Client: What is the target, and where does the binder sit?

Consultant: It is a helix-turn-helix transcriptional regulator from Paenibacillus, possibly just one domain. A nanobody covers a largely hydrophobic helical face and a neighbouring loop. All structures and outcomes here are computed predictions, with no experimental measurement behind them.

Client: These are the sequences, numbered sequentially rather than by an antibody scheme.

Target: MNTEYDEQPVPMTTMDQVIHSFADHYQLTKRESEIMNLMVVYGYSNKELASHCMISEKTVKNHIEKIRNKVGAGSTRKLLSSFIVHQFTAQ

Starting nanobody: EVQLVESGGGLVQAGGSLRLSCAASGSDLDYWFVGWYRQAPGKQRVVVASILEPDKILYSNSVKGRFTISRDNAKNTVYLQMNSLKPEDTAVYYCWLWDESDRKYWGQGTQVTVSS

This is the structural model for those sequences.
């Protein structure tokens, strides 16, 4: 784990384009896009997301539920799978 | 509990090959996603290759044709065969998986250094 974490968003242009493309397709907010990126790229748990974003775990779960509803994913696995596939195809 | 351990990294000259291994241990784990990503110094982690159940294999464009991901389910081990290595492939390589409870596991990483 990096002990020094810059506050930069995902700095790679390819990753930014994948996040933007996915978010544009499903009309995610900036916050929802940040949560997706942290889950997939950094592997943050709900507890880590809550700590990083300075919100409660309940609020993290509510954000994830809203993302799932927008994507039409009936589970977190289907949500993650959708993003993973998009990540590779958006290159 | 799954514990992931990467191995097989090292120093290699450009054009060379390495095979990375990622061993999963602990209880029998039914996972639906496993893959490799890498992180160069001062850069963000980026995806390299993955196996998405049941048989969907994905590669980043930068490694297609050079890298091959595979797994041995009997040993809970995932491999990354890296051929035609370039200095740009220098990074810490991590394996990762999501189990059936969508819990994500990371390894500690293995360093790959490709000299010109």

What touches what?

Consultant: The binder's W32, F33 and W98 cover the target's R77, L80 and I84, while its V47, S50 and L58 surround target F88. Binder E100 forms a salt bridge with target R77, and binder K104 hydrogen-bonds to the target's V40 backbone.

Client: The first candidate carries W32D in CDR1 and W98Y/K104Y in CDR3. How does it fare?

Consultant: It ranks about level, so the starting design stays. D32 gives up tryptophan's packing against target R77 and L80, but the pose shifts and binder Y98 and F33 cover both, which may compensate. Y104 touches target V40 without lysine's hydrogen bond.

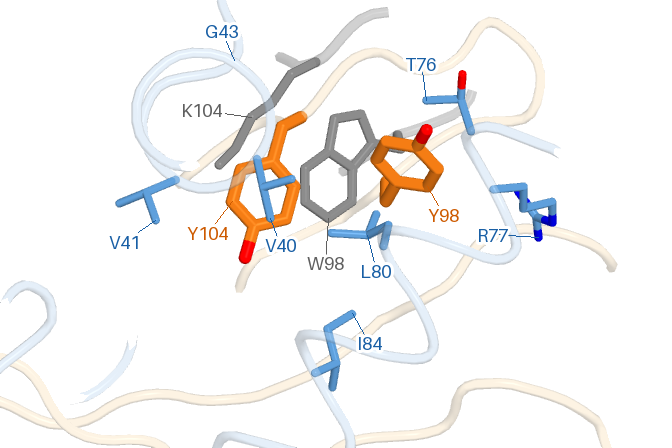
K104Y and W98Y near target V40, R77 and L80, with old side chains gray, new ones orange and target residues blue. These views use one predicted model apiece and draw its polar contacts as dashes; the description keeps to bonds found in a majority of the models.

Client: What about K56L, in CDR2?

Consultant: It ranks far lower and is dropped. K56 only grazes target V85, yet the mutant has no reliable pose. So slight a contact doesn't explain the fall.

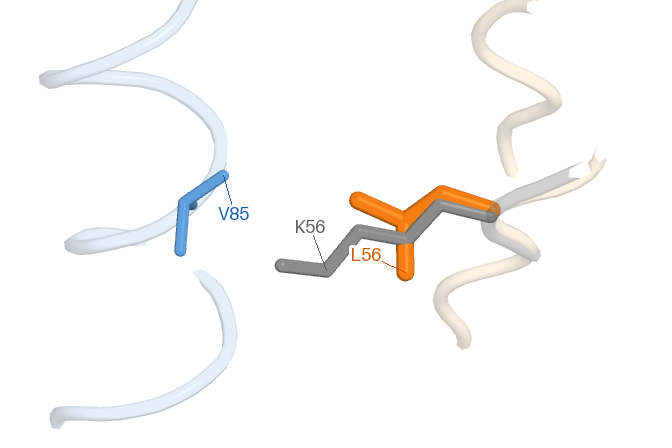
K56L overlaid on the earlier pose, beside target V85.

Client: And F33D/L58P/D102E, one in each CDR?

Consultant: This also ranks much lower, with no dependable placement. It removes hydrophobic side chains that meet target I84 and F88, and proline could distort the binder's backbone, but the causes can't be separated.

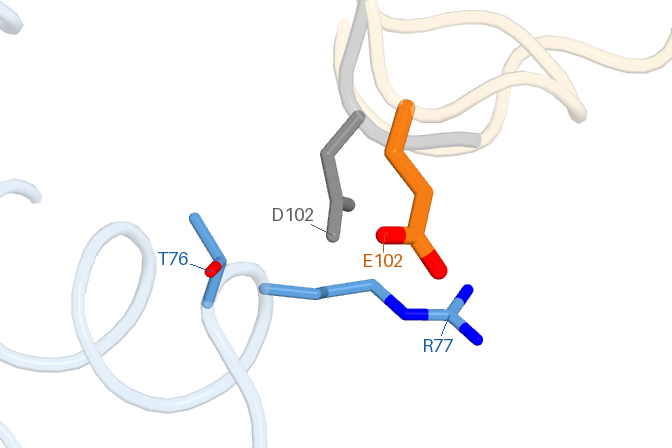
D102E overlaid on the earlier pose, near target T76 and R77.

Client: What does D102N do by itself?

Consultant: It ranks higher and becomes the best design so far. D102 hardly reaches target R77, whereas N102, in a shifted pose, hydrogen-bonds to the target's M39 and Y44 backbone and rests against G43. An amide can donate hydrogen bonds where a carboxylate can't, which probably helps. Binder F33 gains target R77, L80 and S81, though binder E100 loses its salt bridge.

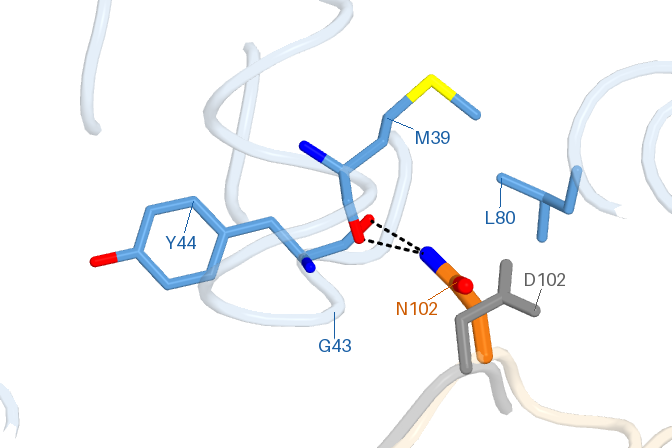
D102N near target M39, G43 and Y44, with the old binder overlaid on the new pose.

Client: Building on that, how does L58W do in CDR2?

Consultant: It ranks far lower and can't be placed with confidence. L58 nestles against target I84, V85 and F88, where tryptophan is plausibly too bulky.

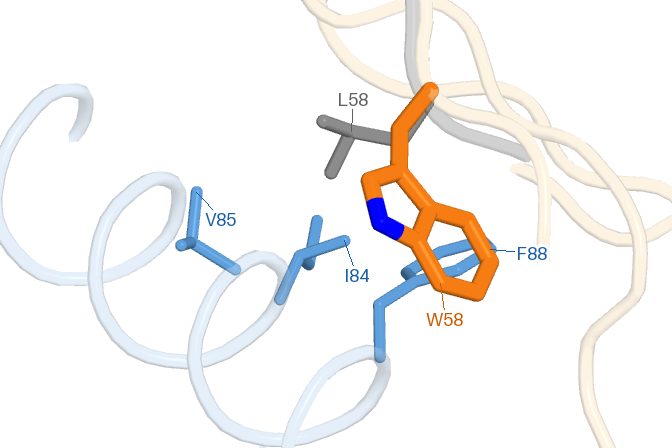
L58W overlaid on the earlier pose, by target I84, V85 and F88.

Client: And S50V, also in CDR2?

Consultant: That candidate ranks lower. Serine and valine both touch target F88, so the contacts offer no explanation. Perhaps the branched side chain fits less comfortably.

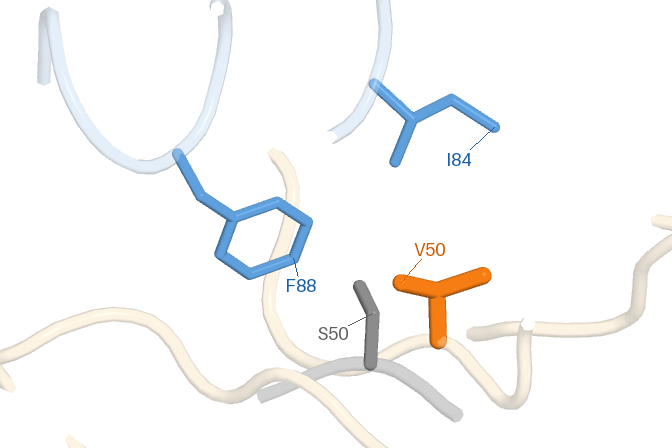
S50V beside target I84 and F88.

Client: What happens with W32F?

Consultant: The design ranks lower. W32 lies across target T76, R77 and L80, with a backbone hydrogen bond to R77, while F32 merely brushes R77. Binder Y31 picks up a backbone hydrogen bond to R77, but the smaller ring apparently leaves too much uncovered.

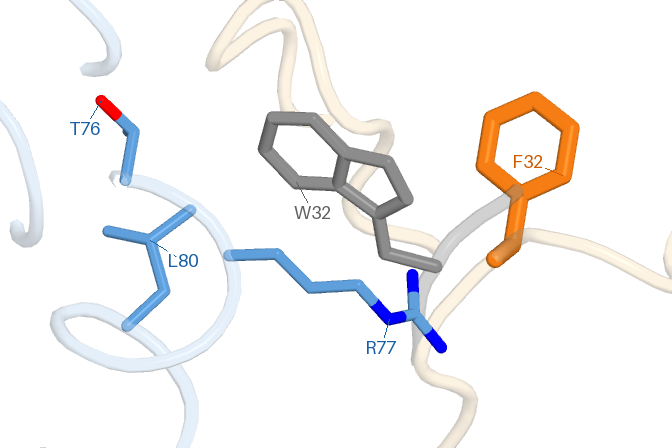
W32F near target T76, R77 and L80.

Client: How about L58I?

Consultant: The ranking is essentially unchanged, so leucine stays. Isoleucine keeps target V85 and F88 but lets go of I84, and binder E53 gains a salt bridge with target K78. A hydrophobic residue of similar size seems tolerated.

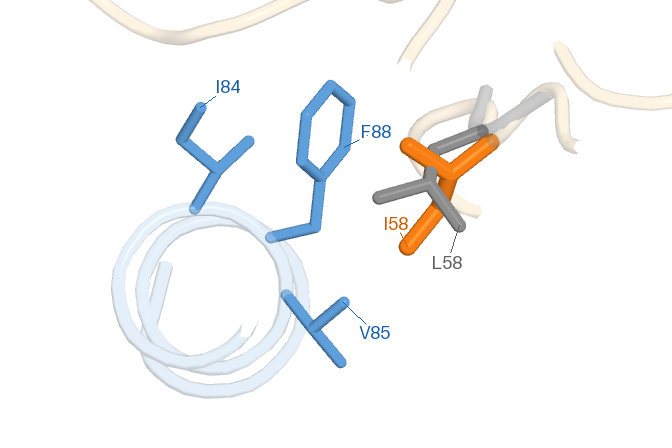
L58I with target I84, V85 and F88.

Client: And L52D, in the same loop?

Consultant: It ranks much lower. L52 leans on target I84 and makes a backbone hydrogen bond to R77; D52 bonds to target S81 instead. The pose moves, and binder F33 loses target R77, L80 and S81. A charge probably suits this hydrophobic patch poorly, even though binder E100 regains its salt bridge.

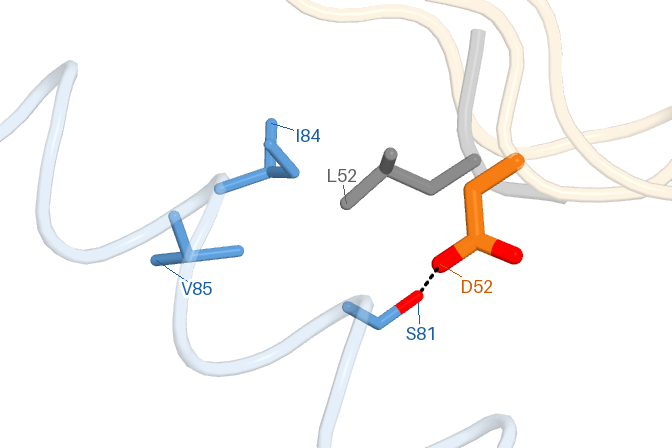
L52D near target S81, I84 and V85.

Client: What comes of E53D/K56L/N102P, spanning CDR2 and CDR3?

Consultant: The combination ranks higher, and all three mutations carry forward. D53 forms a salt bridge with target R77, which E53 only skims. P102 trades asparagine's hydrogen bonds for packing against target T76 and L80, and binder K104 gains a backbone hydrogen bond with target G43. L56 makes no lasting contact, and its earlier penalty is either absent or outweighed here. No single mutation can take the credit.

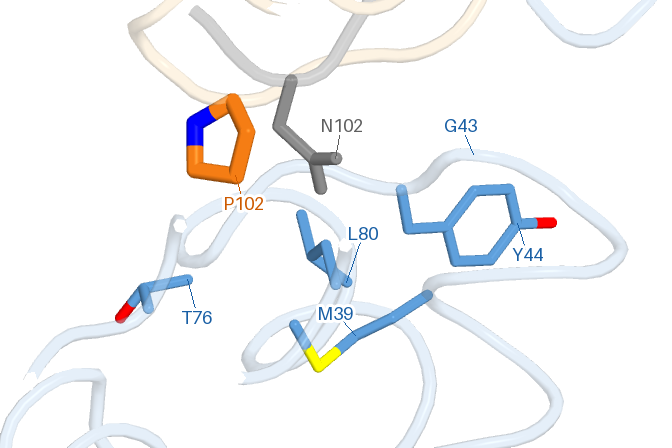
N102P among target M39, G43, Y44, T76 and L80.

Client: From there, what about D99T/P102G/K104Q, all in CDR3?

Consultant: It ranks lower and is set aside. Neither residue at 99 holds a target contact. G102 loses proline's packing, and Q104 keeps the hydrogen bond to target V40 but not those to Q8 and G43. The pose shifts, breaking the salt bridges from binder D53 to target R77 and binder R103 to target E48. A looser loop could be responsible.

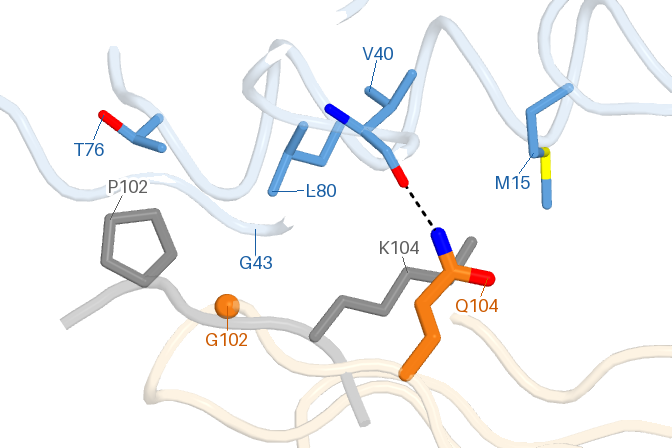
K104Q and P102G near target V40, G43, T76 and L80.

Client: How does R103H fare in that loop?

Consultant: It ranks far lower. Arginine pairs with target E48, whereas histidine, shorter and mostly neutral, only grazes G43. Binder K104 also loses its bond to target V40, suggesting that R103 steadies its neighbour.

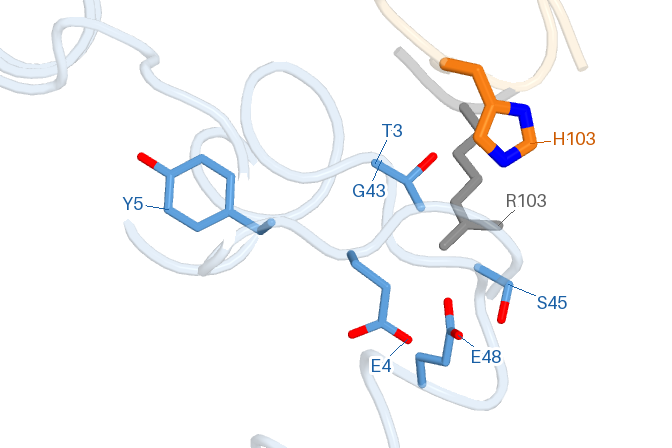
R103H near target G43, S45 and E48.

Client: And L58F/R103Q/Y105R?

Consultant: This ranks much lower too, with no trustworthy pose. It enlarges the residue facing target V85 and F88, removes the charge paired with E48, and replaces the ring touching Q8. Any of these might contribute.

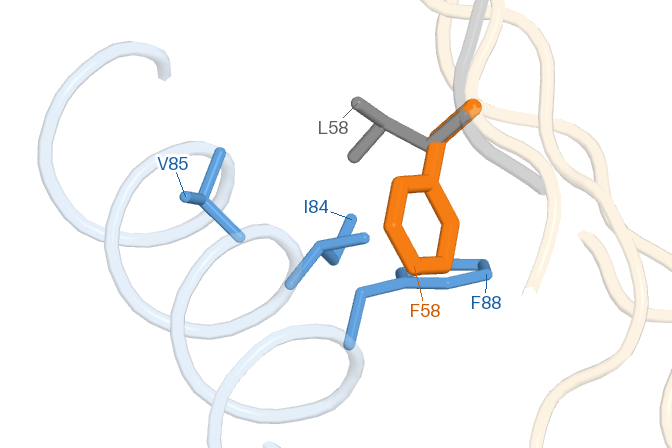
L58F overlaid on the earlier pose, by target I84, V85 and F88.

Client: What about D99T alone?

Consultant: It ranks higher, giving a new best design so far. Neither side chain touches the target consistently, so contacts don't account for the gain; an effect on CDR3's shape or charge is possible. The earlier decline with D99T therefore probably comes from its companions.

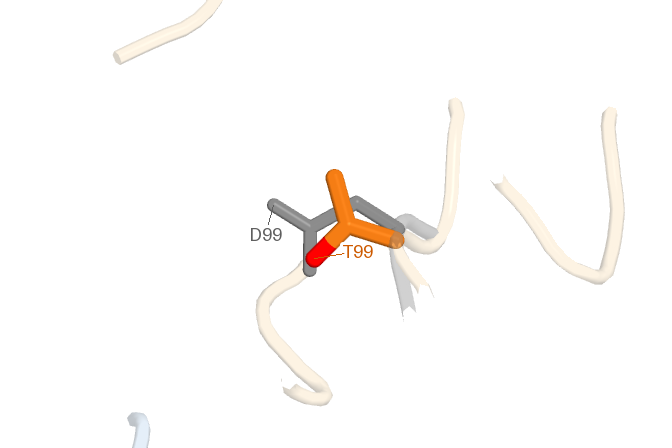
D99T, with no target residue close enough to draw.

Client: How does L58Q/Y59W/K104D do on that background?

Consultant: It ranks far lower, and its position on the target is uncertain. Q58 puts a polar group where leucine meets target V85 and F88, W59 enlarges a residue at F88's fringe, and D104 reverses the charge beside the target's V40 backbone. Their effects aren't separable.

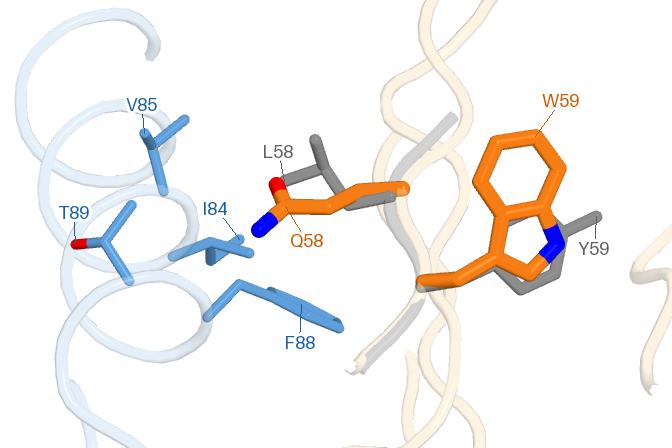
L58Q and Y59W overlaid on the earlier pose, near target V85 and F88.

Client: And D53E/E100D/P102A?

Consultant: Again the candidate ranks much lower. E53 keeps the salt bridge to target R77, and position 100 has no stable contact either way. A102 scarcely reaches target L80, and in the shifted pose binder R103 slips off target G43, Y44 and S45. Losing proline is a plausible cause, though not isolated here.

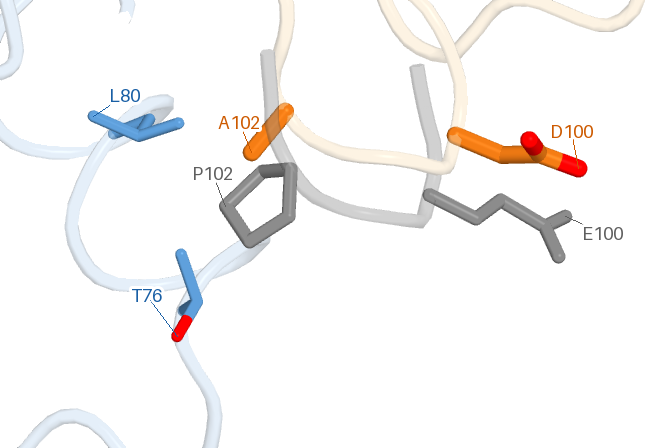
P102A and E100D near target T76 and L80.

Client: What does R103M do?

Consultant: It ranks far lower. Methionine is long but uncharged, and loses the salt bridge to target E48, the hydrogen bond to G43's backbone and the packing along Y44 and S45. As the pose shifts, binder K104 leaves target G43 and binder W106 leaves Y42. Length alone seems insufficient.

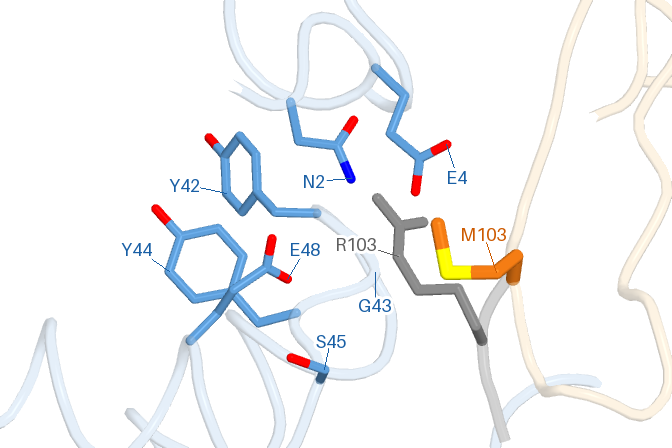
R103M near target G43, Y44, S45 and E48.

Client: And P102D?

Consultant: Restoring the original aspartate ranks much lower. Proline sits against target L80, which aspartate hardly touches, and binder R103 loses its hold on target G43 and Y44. This suggests proline both packs and positions the adjacent arginine.

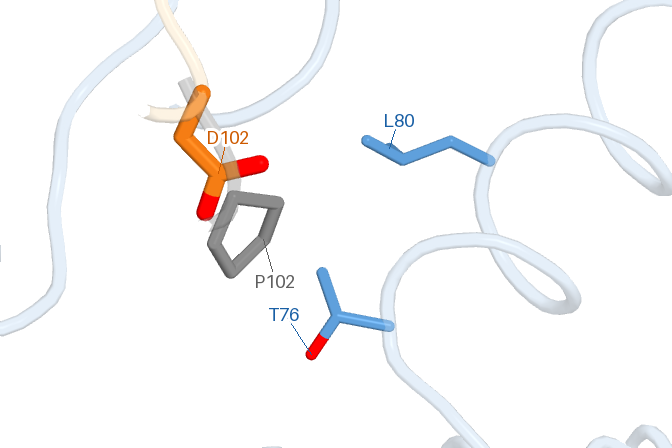
P102D beside target T76 and L80.

Client: Which design comes out best overall?

Consultant: The one carrying E53D/K56L/D99T/D102P. It ranks far higher than the start, with a confidently predicted interface.

Final nanobody: EVQLVESGGGLVQAGGSLRLSCAASGSDLDYWFVGWYRQAPGKQRVVVASILDPDLILYSNSVKGRFTISRDNAKNTVYLQMNSLKPEDTAVYYCWLWTESPRKYWGQGTQVTVSS

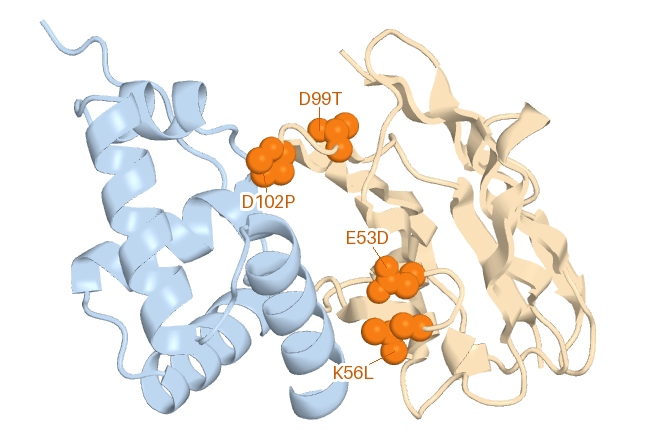
The final complex, with the target pale blue, the binder pale orange and side chains that differ from the start as orange spheres.

Client: So what does this target want from a binder?

Consultant: The predictions favor hydrophobic cover along the target's helical face: binder W32, F33 and W98 around R77, L80 and I84, leucine at 52 against I84, and leucine or isoleucine at 58 against V85 and F88, with small serine at 50. An acid at binder 53 can pair with target R77.

At the target's loop, they favor arginine at binder 103 to reach E48 and G43, preceded by proline against L80. Lysine at 104 supplies hydrogen bonds to the target's V40 and G43 backbone, although it is never varied alone. Threonine is preferred over aspartate at binder 99, for reasons the contacts don't reveal.

They argue against a smaller ring at binder 32, valine at 50, aspartate at 52 or 102, tryptophan at 58, and giving up arginine at 103.